# An antibody Fv against a Bacteroidota helix-turn-helix domain protein

The starting design was an antibody Fv, a pair of heavy and light variable domains, with no reliably predicted position on its target, a helix-turn-helix domain protein from Bacteroidota. Structures and outcomes alike were computed, and none was confirmed by experiment.

Target sequence: MIRDSDKITLKQLGGRIKVLRLAKKLTFRKMALRCNVDFSDIQKIESGKVNITVITLIELAKALEVEPMELLNFNES

Starting design: VH: EVQLQQSGAELVKPGASVKLSCKASGYTFTDDFMHWVKQRPGRGLEWIGRIDPLLDEAKYNLKFKSKATLTVDKPSSTAYMQLSSLTSEDSAVYYCARGSDELYNAMDYWGQGTTLTVSS VL: QAVVTQESALTTSPGETVTLTCRSSTGAVLDDYNVNWVQEKPRHLFTGLIGGDNNRVPGVPARFSGSLIGNKAALTITGAQTEDEAIYFCALDTGSAVVFGGGTKLTVL

Structure prediction before any mutation:
Amino acid sequence: MIRDSDKITLKQLGGRIKVLRLAKKLTFRKMALRCNVDFSDIQKIESGKVNITVITLIELAKALEVEPMELLNFNES
Amino acid sequence: EVQLQQSGAELVKPGASVKLSCKASGYTFTDDFMHWVKQRPGRGLEWIGRIDPLLDEAKYNLKFKSKATLTVDKPSSTAYMQLSSLTSEDSAVYYCARGSDELYNAMDYWGQGTTLTVSS
Amino acid sequence: QAVVTQESALTTSPGETVTLTCRSSTGAVLDDYNVNWVQEKPRHLFTGLIGGDNNRVPGVPARFSGSLIGNKAALTITGAQTEDEAIYFCALDTGSAVVFGGGTKLTVL
């Protein structure tokens, strides 16, 4: 179950992933070719609709060619 | 600048097949999906399916899985929908619509529609 | 399978704010779908308005906004214009299937 406060965090994660994906000029489908995550799941993750596993986070980091910690770097001002 | 140009109206007999086309321009054809949608008068819209031109992979509404076949020709940036075993229930206007990858598969640009009439 | 419900008709006036809603019979619209909004004008002129719940298609006027309110998706027109008179469809996309609502006829008087 995703609480309202958790939805804010998931949207922040999605926003960070979007910034990194667009910096590499990747479509969702091209990003999915780089990892073991389906393109529609990546879309849902960017939309903040999915509480992902640590394994999924690592897969996304591989696709974006960053360390997993970079995906969680969304509270820095 | 994105344009989807659909083939002209078709008049066909029951039991036949027809292949409708949708030529895309103004964007990289393989970057986005192509949806197909059916509209009958007063009946709203029905999603038929979509095709991913990058992977040549289609998903179908279960209602249309045995009716419609979606294909693409990448060199001509053209999507096709074949409808088989036509009946009067297939008389409708059919649209292609681009499924924008950036907009989460939203149907942002639509073709002008192709009217299909199935009559004896 | 899922039935997507929209108001059949709404009437507003120029300058007023109007909200169109969209929900699924399954009740899990927010968690299972990306919501799209499409406008149909006379002579079958379809244009996309909103994708991914709240992202405007480039070129769509800023008065159109998408949101999720409770277990419903909403399209809000802030300061309706006479040219906004049209039929508005929501489309719920799971990634593997898309289901259209029945459409809302918006009249602007």

Residues are numbered sequentially along each chain, not by an antibody scheme, and binder residues are labelled heavy or light. Each mutant was made from and compared with the baseline, meaning the best design up to that point.

## Across the CDR loops

Heavy Asp52Ser, in CDR-H2, was predicted to bind worse than the starting design. It traded a carboxylate for a shorter, neutral hydroxyl side chain. Neither version could be placed reliably on the target, so no particular contact explained the loss. The aspartate stayed.

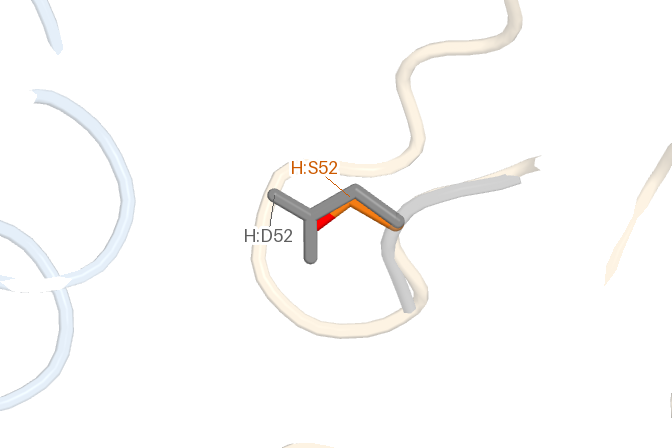
Heavy Asp52Ser, with the old binder laid onto the new pose and no target residue near enough to draw; close-ups show the old side chain in gray, the new in orange and target residues in blue. Dashes in these pictures mark polar contacts in a single prediction; a bond that most other predictions lack is treated as absent in the text.

Light Asn55Tyr, in CDR-L2, left predicted binding about the same and was not kept. The asparagine had no dependable contacts to compare, and the tyrosine only grazed target Lys18, which suggested that the larger ring added little useful surface.

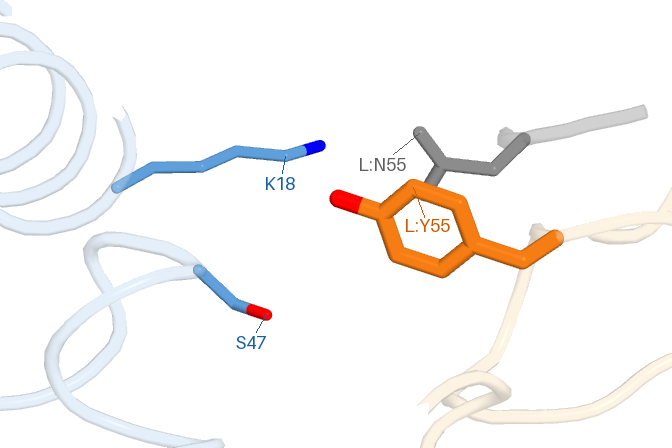
Light Asn55Tyr, with target Lys18 and Ser47.

The calculation was also indifferent to heavy Asp32Ser, in CDR-H1. The substitution removed a negative charge and shortened the side chain, but the position of the Fv was uncertain both before and after. The starting design remained the baseline.

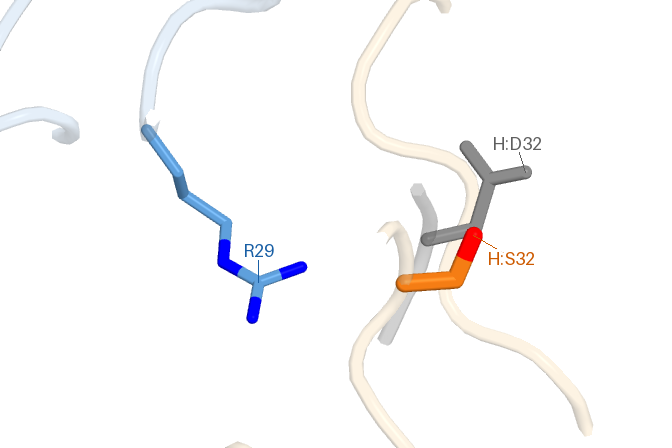
Heavy Asp32Ser, with target Arg29.

Heavy Tyr104Lys, in CDR-H3, was favored by the calculation and became the baseline. Where the tyrosine design had lacked a settled placement, the lysine lay against Gln43 in a target helix. A flexible, positively charged side chain may have suited this polar patch better than a rigid aromatic ring.

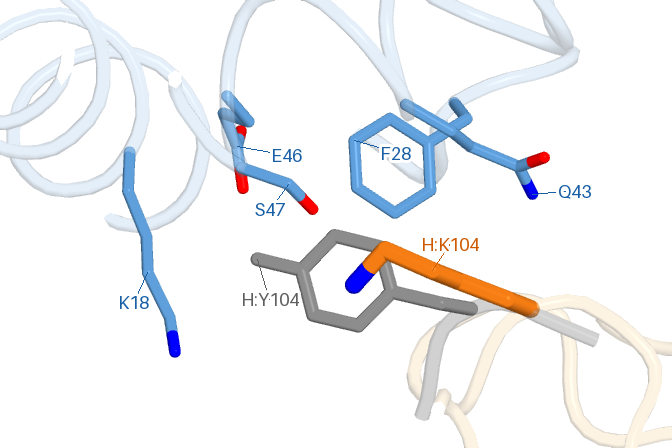
Heavy Tyr104Lys, with target Lys18, Phe28, Gln43, Glu46 and Ser47.

## Heavy positions 30 and 31 in CDR-H1

Heavy Thr30Asp was predicted to bind far better and was carried forward alongside heavy Lys104. The threonine had made a backbone hydrogen bond to target Arg29. Aspartate preserved it and added a salt bridge to target Lys30, while heavy Leu54 also came to rest against that lysine. The gain probably came from pairing a positive charge that neutral threonine could not balance, perhaps helped by the extra packing.

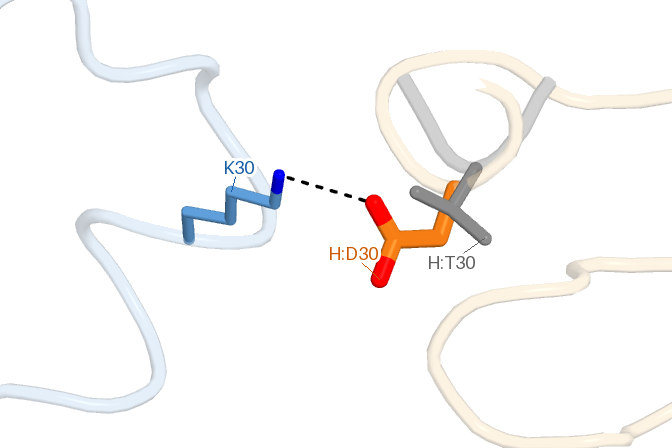
Heavy Thr30Asp, with target Lys30.

At the adjacent position, heavy Asp31Asn made little difference to the prediction and was not adopted. Both side chains lay against target Thr27, and the backbone hydrogen bond to target Arg29 persisted. The salt bridge to target Lys30 became a hydrogen bond. A neutral polar partner seemed sufficient here, possibly because heavy Asp30 already offered that lysine a negative charge.

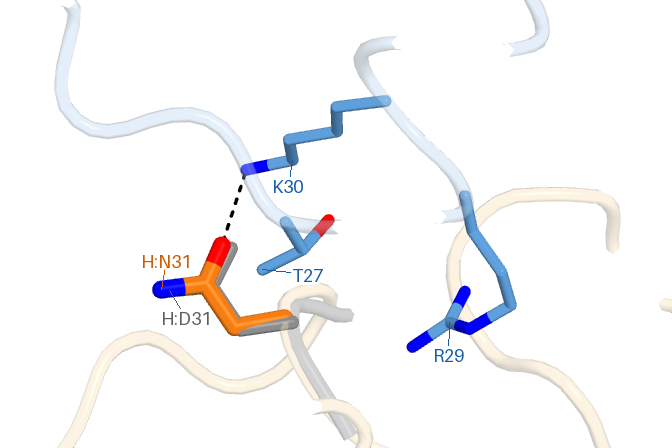
Heavy Asp31Asn, with target Thr27, Arg29 and Lys30.

## CDR-H2 and CDR-H3

Heavy Asp52His was strongly disfavored by the calculation. In the baseline, this CDR-H2 aspartate sat against target Arg29 and formed a salt bridge with it. With histidine, the Fv no longer had a reliable placement. A bulkier, mostly neutral ring was presumably a poor replacement for a carboxylate facing arginine.

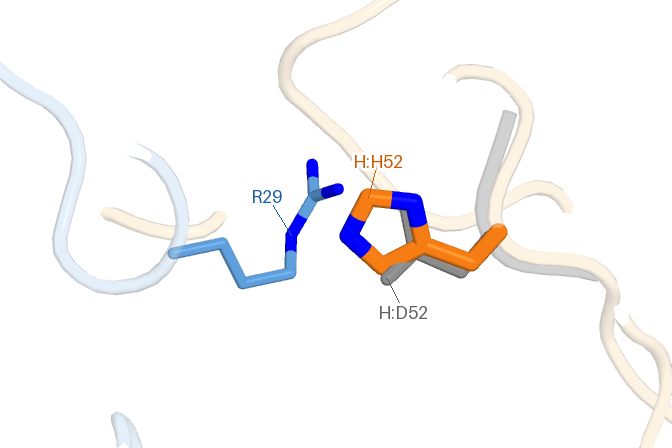
Heavy Asp52His laid onto the baseline pose, with target Arg29.

Predicted binding was far worse with heavy Glu102Lys, in CDR-H3. The glutamate had formed salt bridges with Lys18 and Arg21 on a target helix, despite lying near the like charge of target Glu46. The lysine mutant could not be positioned with confidence. Reversing the charge likely turned attraction to the basic pair into repulsion, outweighing any relief near target Glu46.

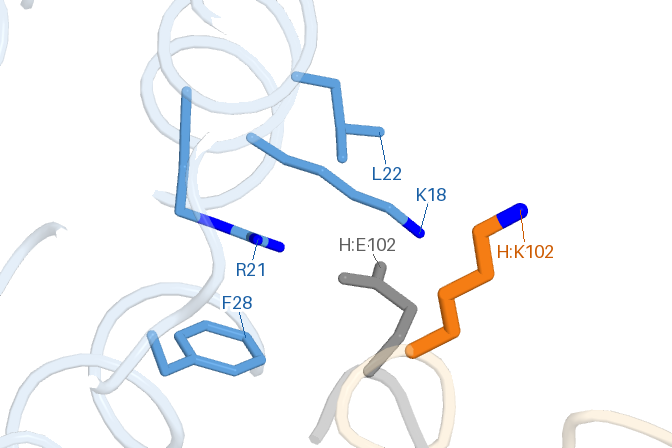
Heavy Glu102Lys, with target Lys18, Arg21, Leu22 and Phe28.

Heavy Lys104Tyr, which restored the starting residue, was predicted to bind worse, so lysine stayed. The lysine had touched target Gln43 and hydrogen-bonded to target Ser47; tyrosine lay against target Phe28 and Gln43 without that bond. Heavy Asn105 gained a hydrogen bond to target Gln43, and light Tyr33 a backbone hydrogen bond to target Lys49. However, heavy Asp30 lost its salt bridge to target Lys30, and heavy Glu102 lost its bridge to target Lys18 as well as its proximity to target Glu46. The ring appeared to shift the interface at the expense of useful charge pairs.

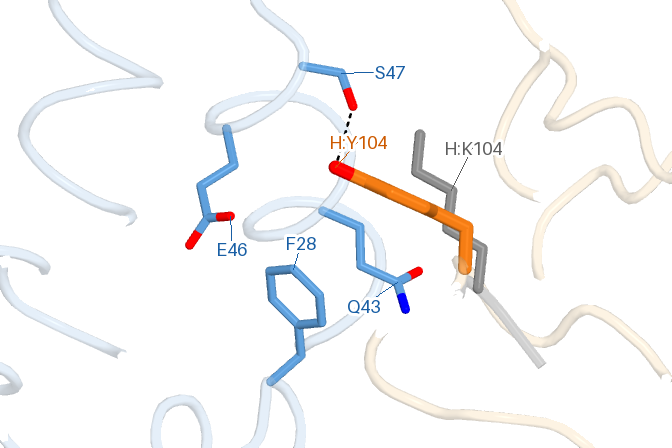
Heavy Lys104Tyr, with target Phe28, Gln43, Glu46 and Ser47.

Heavy Asp52Tyr brought a large drop in predicted binding. The aspartate's salt bridge to target Arg29 was gone and the Fv adopted a different pose, with the tyrosine against target Gly15, Lys18 and Val19 and hydrogen-bonded to that lysine. These contacts belonged to another arrangement of the complex and evidently did not make up for the one abandoned.

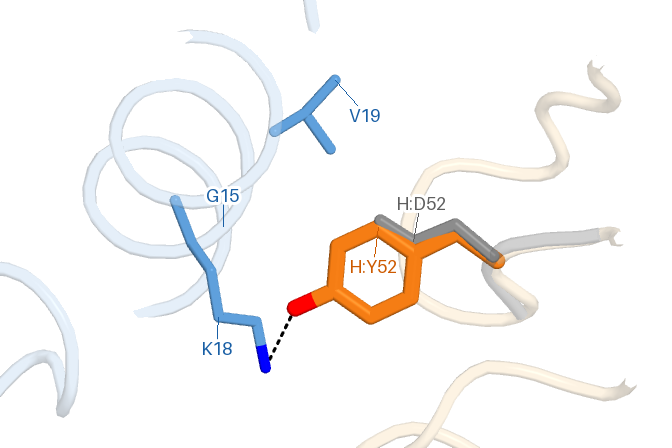
Heavy Asp52Tyr, with the old binder laid onto the new pose and target Gly15, Lys18 and Val19 drawn.

Heavy Lys104Arg came out about level with the baseline, which kept its lysine. Arginine retained the hydrogen bond to target Ser47, gave up the packing against target Gln43 and brought its charge near target Lys49. Set beside the tyrosine results, this suggested that either long, basic hydrogen-bond donor could serve here.

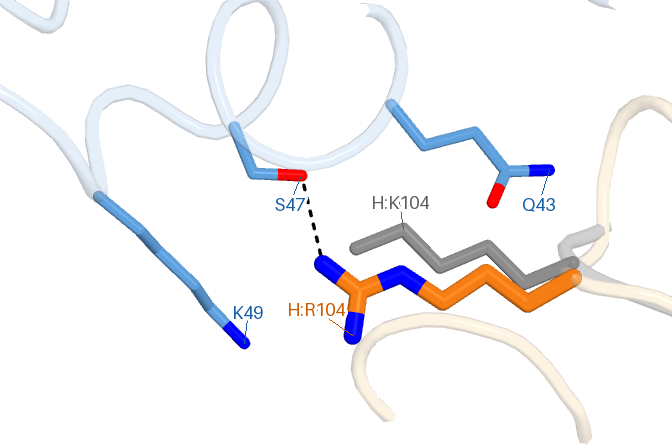
Heavy Lys104Arg, with target Gln43, Ser47 and Lys49.

## The heavy-chain aspartates

Heavy Asp32Leu, in CDR-H1, was predicted to bind far worse. Both side chains merely brushed target Arg29, and the changes appeared elsewhere. Heavy Leu54 lost contact with that arginine, while heavy Asp101 lost both its salt bridge to it and its hydrogen bond to its backbone, pairing instead with target Arg21. Since serine had been tolerated in the starting design, leucine's hydrophobic bulk may have disturbed the neighboring loops more than the loss of charge did, although the two were tested on different baselines.

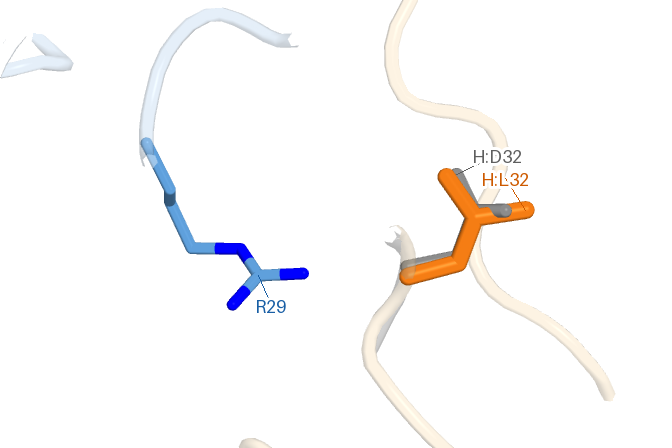
Heavy Asp32Leu, with target Arg29.

The calculation heavily disfavored heavy Asp101Trp, in CDR-H3. The aspartate had nestled against target Thr27 and Phe28, hydrogen-bonded to the backbone of target Phe28 and Arg29, and formed a salt bridge with that arginine. Tryptophan left the complex without a dependable pose. Its large ring could replace neither the charge nor the hydrogen-bond acceptors, and probably did not fit the space.

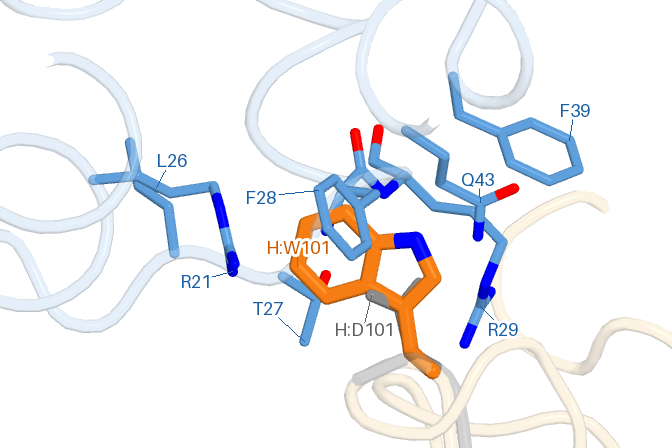
Heavy Asp101Trp laid onto the baseline pose, with target residues including Arg21, Thr27, Phe28 and Arg29.

With heavy Asp30Tyr, in CDR-H1, the design was predicted to bind much worse. The backbone hydrogen bond to target Arg29 survived, but the salt bridge to target Lys30 did not. Further away, light Asp53 lost a hydrogen bond to target Ser47. New contacts from heavy Lys104 to target Phe28, heavy Asn105 to target Gln43 and light Tyr33 to target Lys49 did not compensate. Like the earlier comparison with threonine, this pointed to the value of a negative charge at heavy position 30.

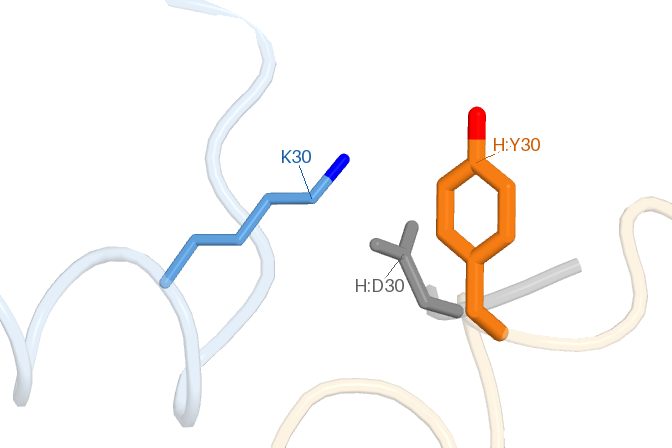
Heavy Asp30Tyr, with target Lys30.

Heavy Asp101Asn was disfavored by the calculation. Similar in size to aspartate, asparagine still lay against target Thr27 and Phe28 and bonded to the backbone of the latter. It lost the salt bridge and backbone hydrogen bond with target Arg29. Heavy Glu102 also parted from target Lys18 and Glu46. Shape alone therefore seemed insufficient at heavy position 101, though the amide cost less than tryptophan had.

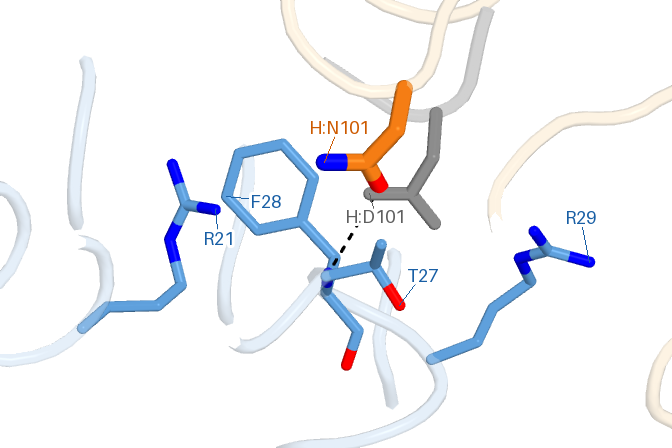
Heavy Asp101Asn, with target Arg21, Thr27, Phe28 and Arg29.

Heavy Asp52Met, in CDR-H2, was predicted to bind far worse, leaving the baseline at heavy Thr30Asp/Tyr104Lys. Methionine could not reproduce the salt bridge to target Arg29, and no trustworthy pose emerged. Small polar, aromatic and flexible nonpolar replacements had all lost ground here, which implicated the missing carboxylate as their common weakness.

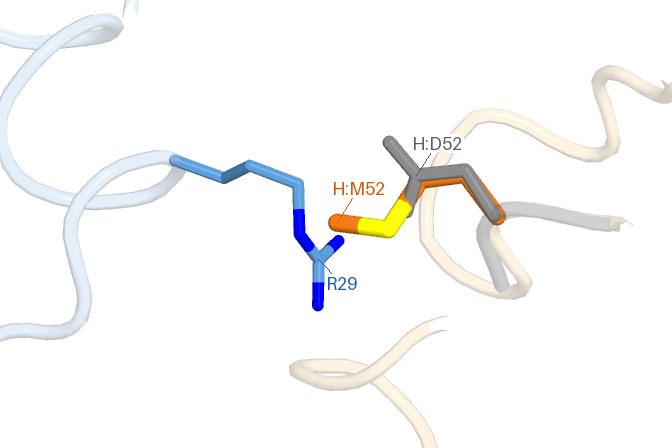
Heavy Asp52Met laid onto the baseline pose, with target Arg29.

## Nonpolar side chains in CDR-H1 and CDR-H2

Heavy Phe33Thr, in CDR-H1, was predicted to bind better and joined the baseline. Phenylalanine had pressed against target Arg29 and Phe39, whereas threonine scarcely reached the arginine. Reduced contact did not itself explain the gain. One possibility was that the smaller, polar side chain left target Arg29 more room among its acidic partners.

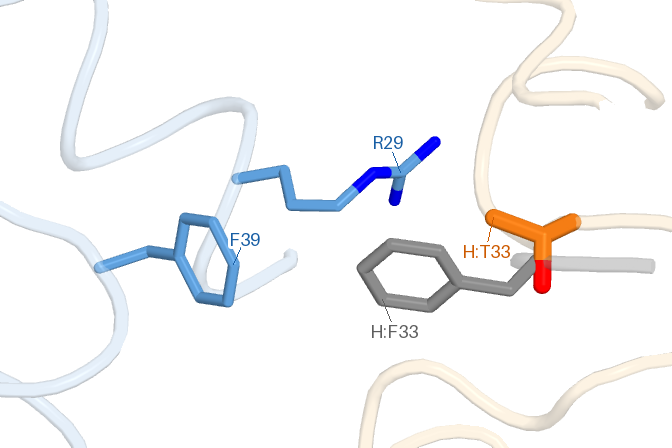
Heavy Phe33Thr, with target Arg29 and Phe39.

Heavy Leu54Met, in CDR-H2, was strongly disfavored by the calculation, and leucine was retained. Both residues lay across target Arg29, Lys30 and Leu33. With methionine, however, heavy Asp101 lost its hydrogen bond to the backbone of target Arg29, and heavy Glu102 lost its salt bridge to target Lys18 along with its closeness to target Glu46. Leucine's branched shape may have seated the target in a way that the longer, more flexible methionine did not.

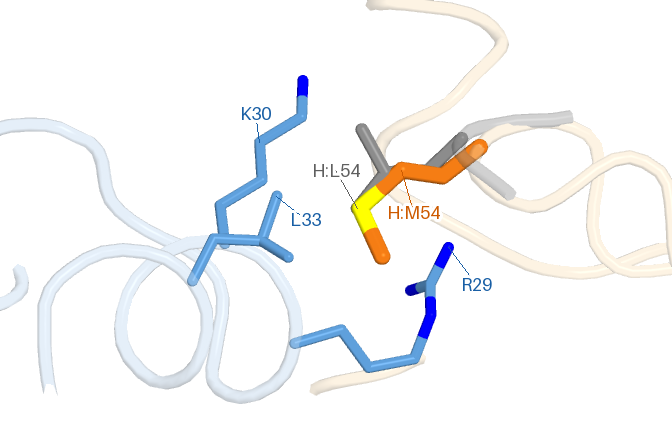
Heavy Leu54Met, with target Arg29, Lys30 and Leu33.

## The whole interface

The best design overall carried heavy Thr30Asp/Phe33Thr/Tyr104Lys and an unchanged light chain. It was predicted to bind far better than the starting design, with moderate confidence in the modelled interface.

Final design: VH: EVQLQQSGAELVKPGASVKLSCKASGYTFDDDTMHWVKQRPGRGLEWIGRIDPLLDEAKYNLKFKSKATLTVDKPSSTAYMQLSSLTSEDSAVYYCARGSDELKNAMDYWGQGTTLTVSS VL: QAVVTQESALTTSPGETVTLTCRSSTGAVLDDYNVNWVQEKPRHLFTGLIGGDNNRVPGVPARFSGSLIGNKAALTITGAQTEDEAIYFCALDTGSAVVFGGGTKLTVL

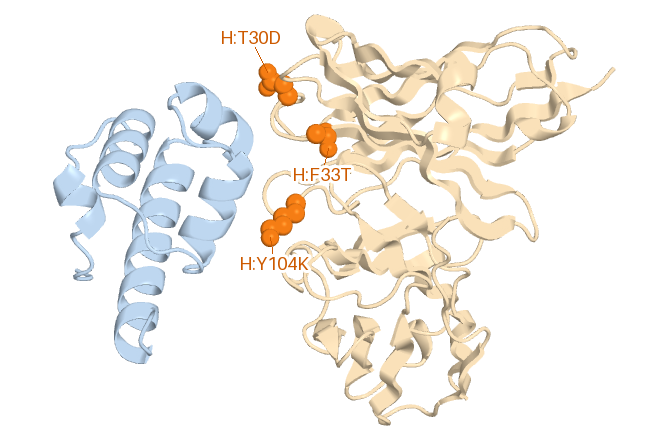
The whole final complex, with the target in pale blue, the binder in pale orange and the side chains of heavy Thr30Asp/Phe33Thr/Tyr104Lys as orange spheres.

Above all, the predictions favored acidic heavy-chain loops matched to the target's basic surface. Target Arg29 was central, forming salt bridges with heavy Asp52 and Asp101, the latter also bonding to the target backbone. Target Lys30 paired with heavy Asp30 and Asp31, of which Asp31 could become asparagine without evident cost. Heavy Glu102 engaged target Lys18 and Arg21. Light Asp53 formed a salt bridge with target Lys49, though no substitution tested its importance.

Around these charges, the calculation preferred leucine at heavy position 54, lying across target Arg29, Lys30 and Leu33, and threonine over phenylalanine at heavy position 33. Heavy position 104 suited a long basic side chain, lysine or arginine. In the final model the lysine there rested against target Gln43, near the like charge of target Lys49 and without its earlier hydrogen bond to target Ser47, so that bond may not have been essential.

The changes to avoid, by these predictions, were removing the carboxylate at heavy position 30, 52 or 101, reversing the charge at heavy 102, and placing leucine at heavy 32, methionine at heavy 54 or tyrosine at heavy 104. No introduced aromatic ring improved predicted binding. What the calculation favored was a set of compact acidic side chains around target Arg29 and Lys30, with neighbors that left those charge pairs undisturbed.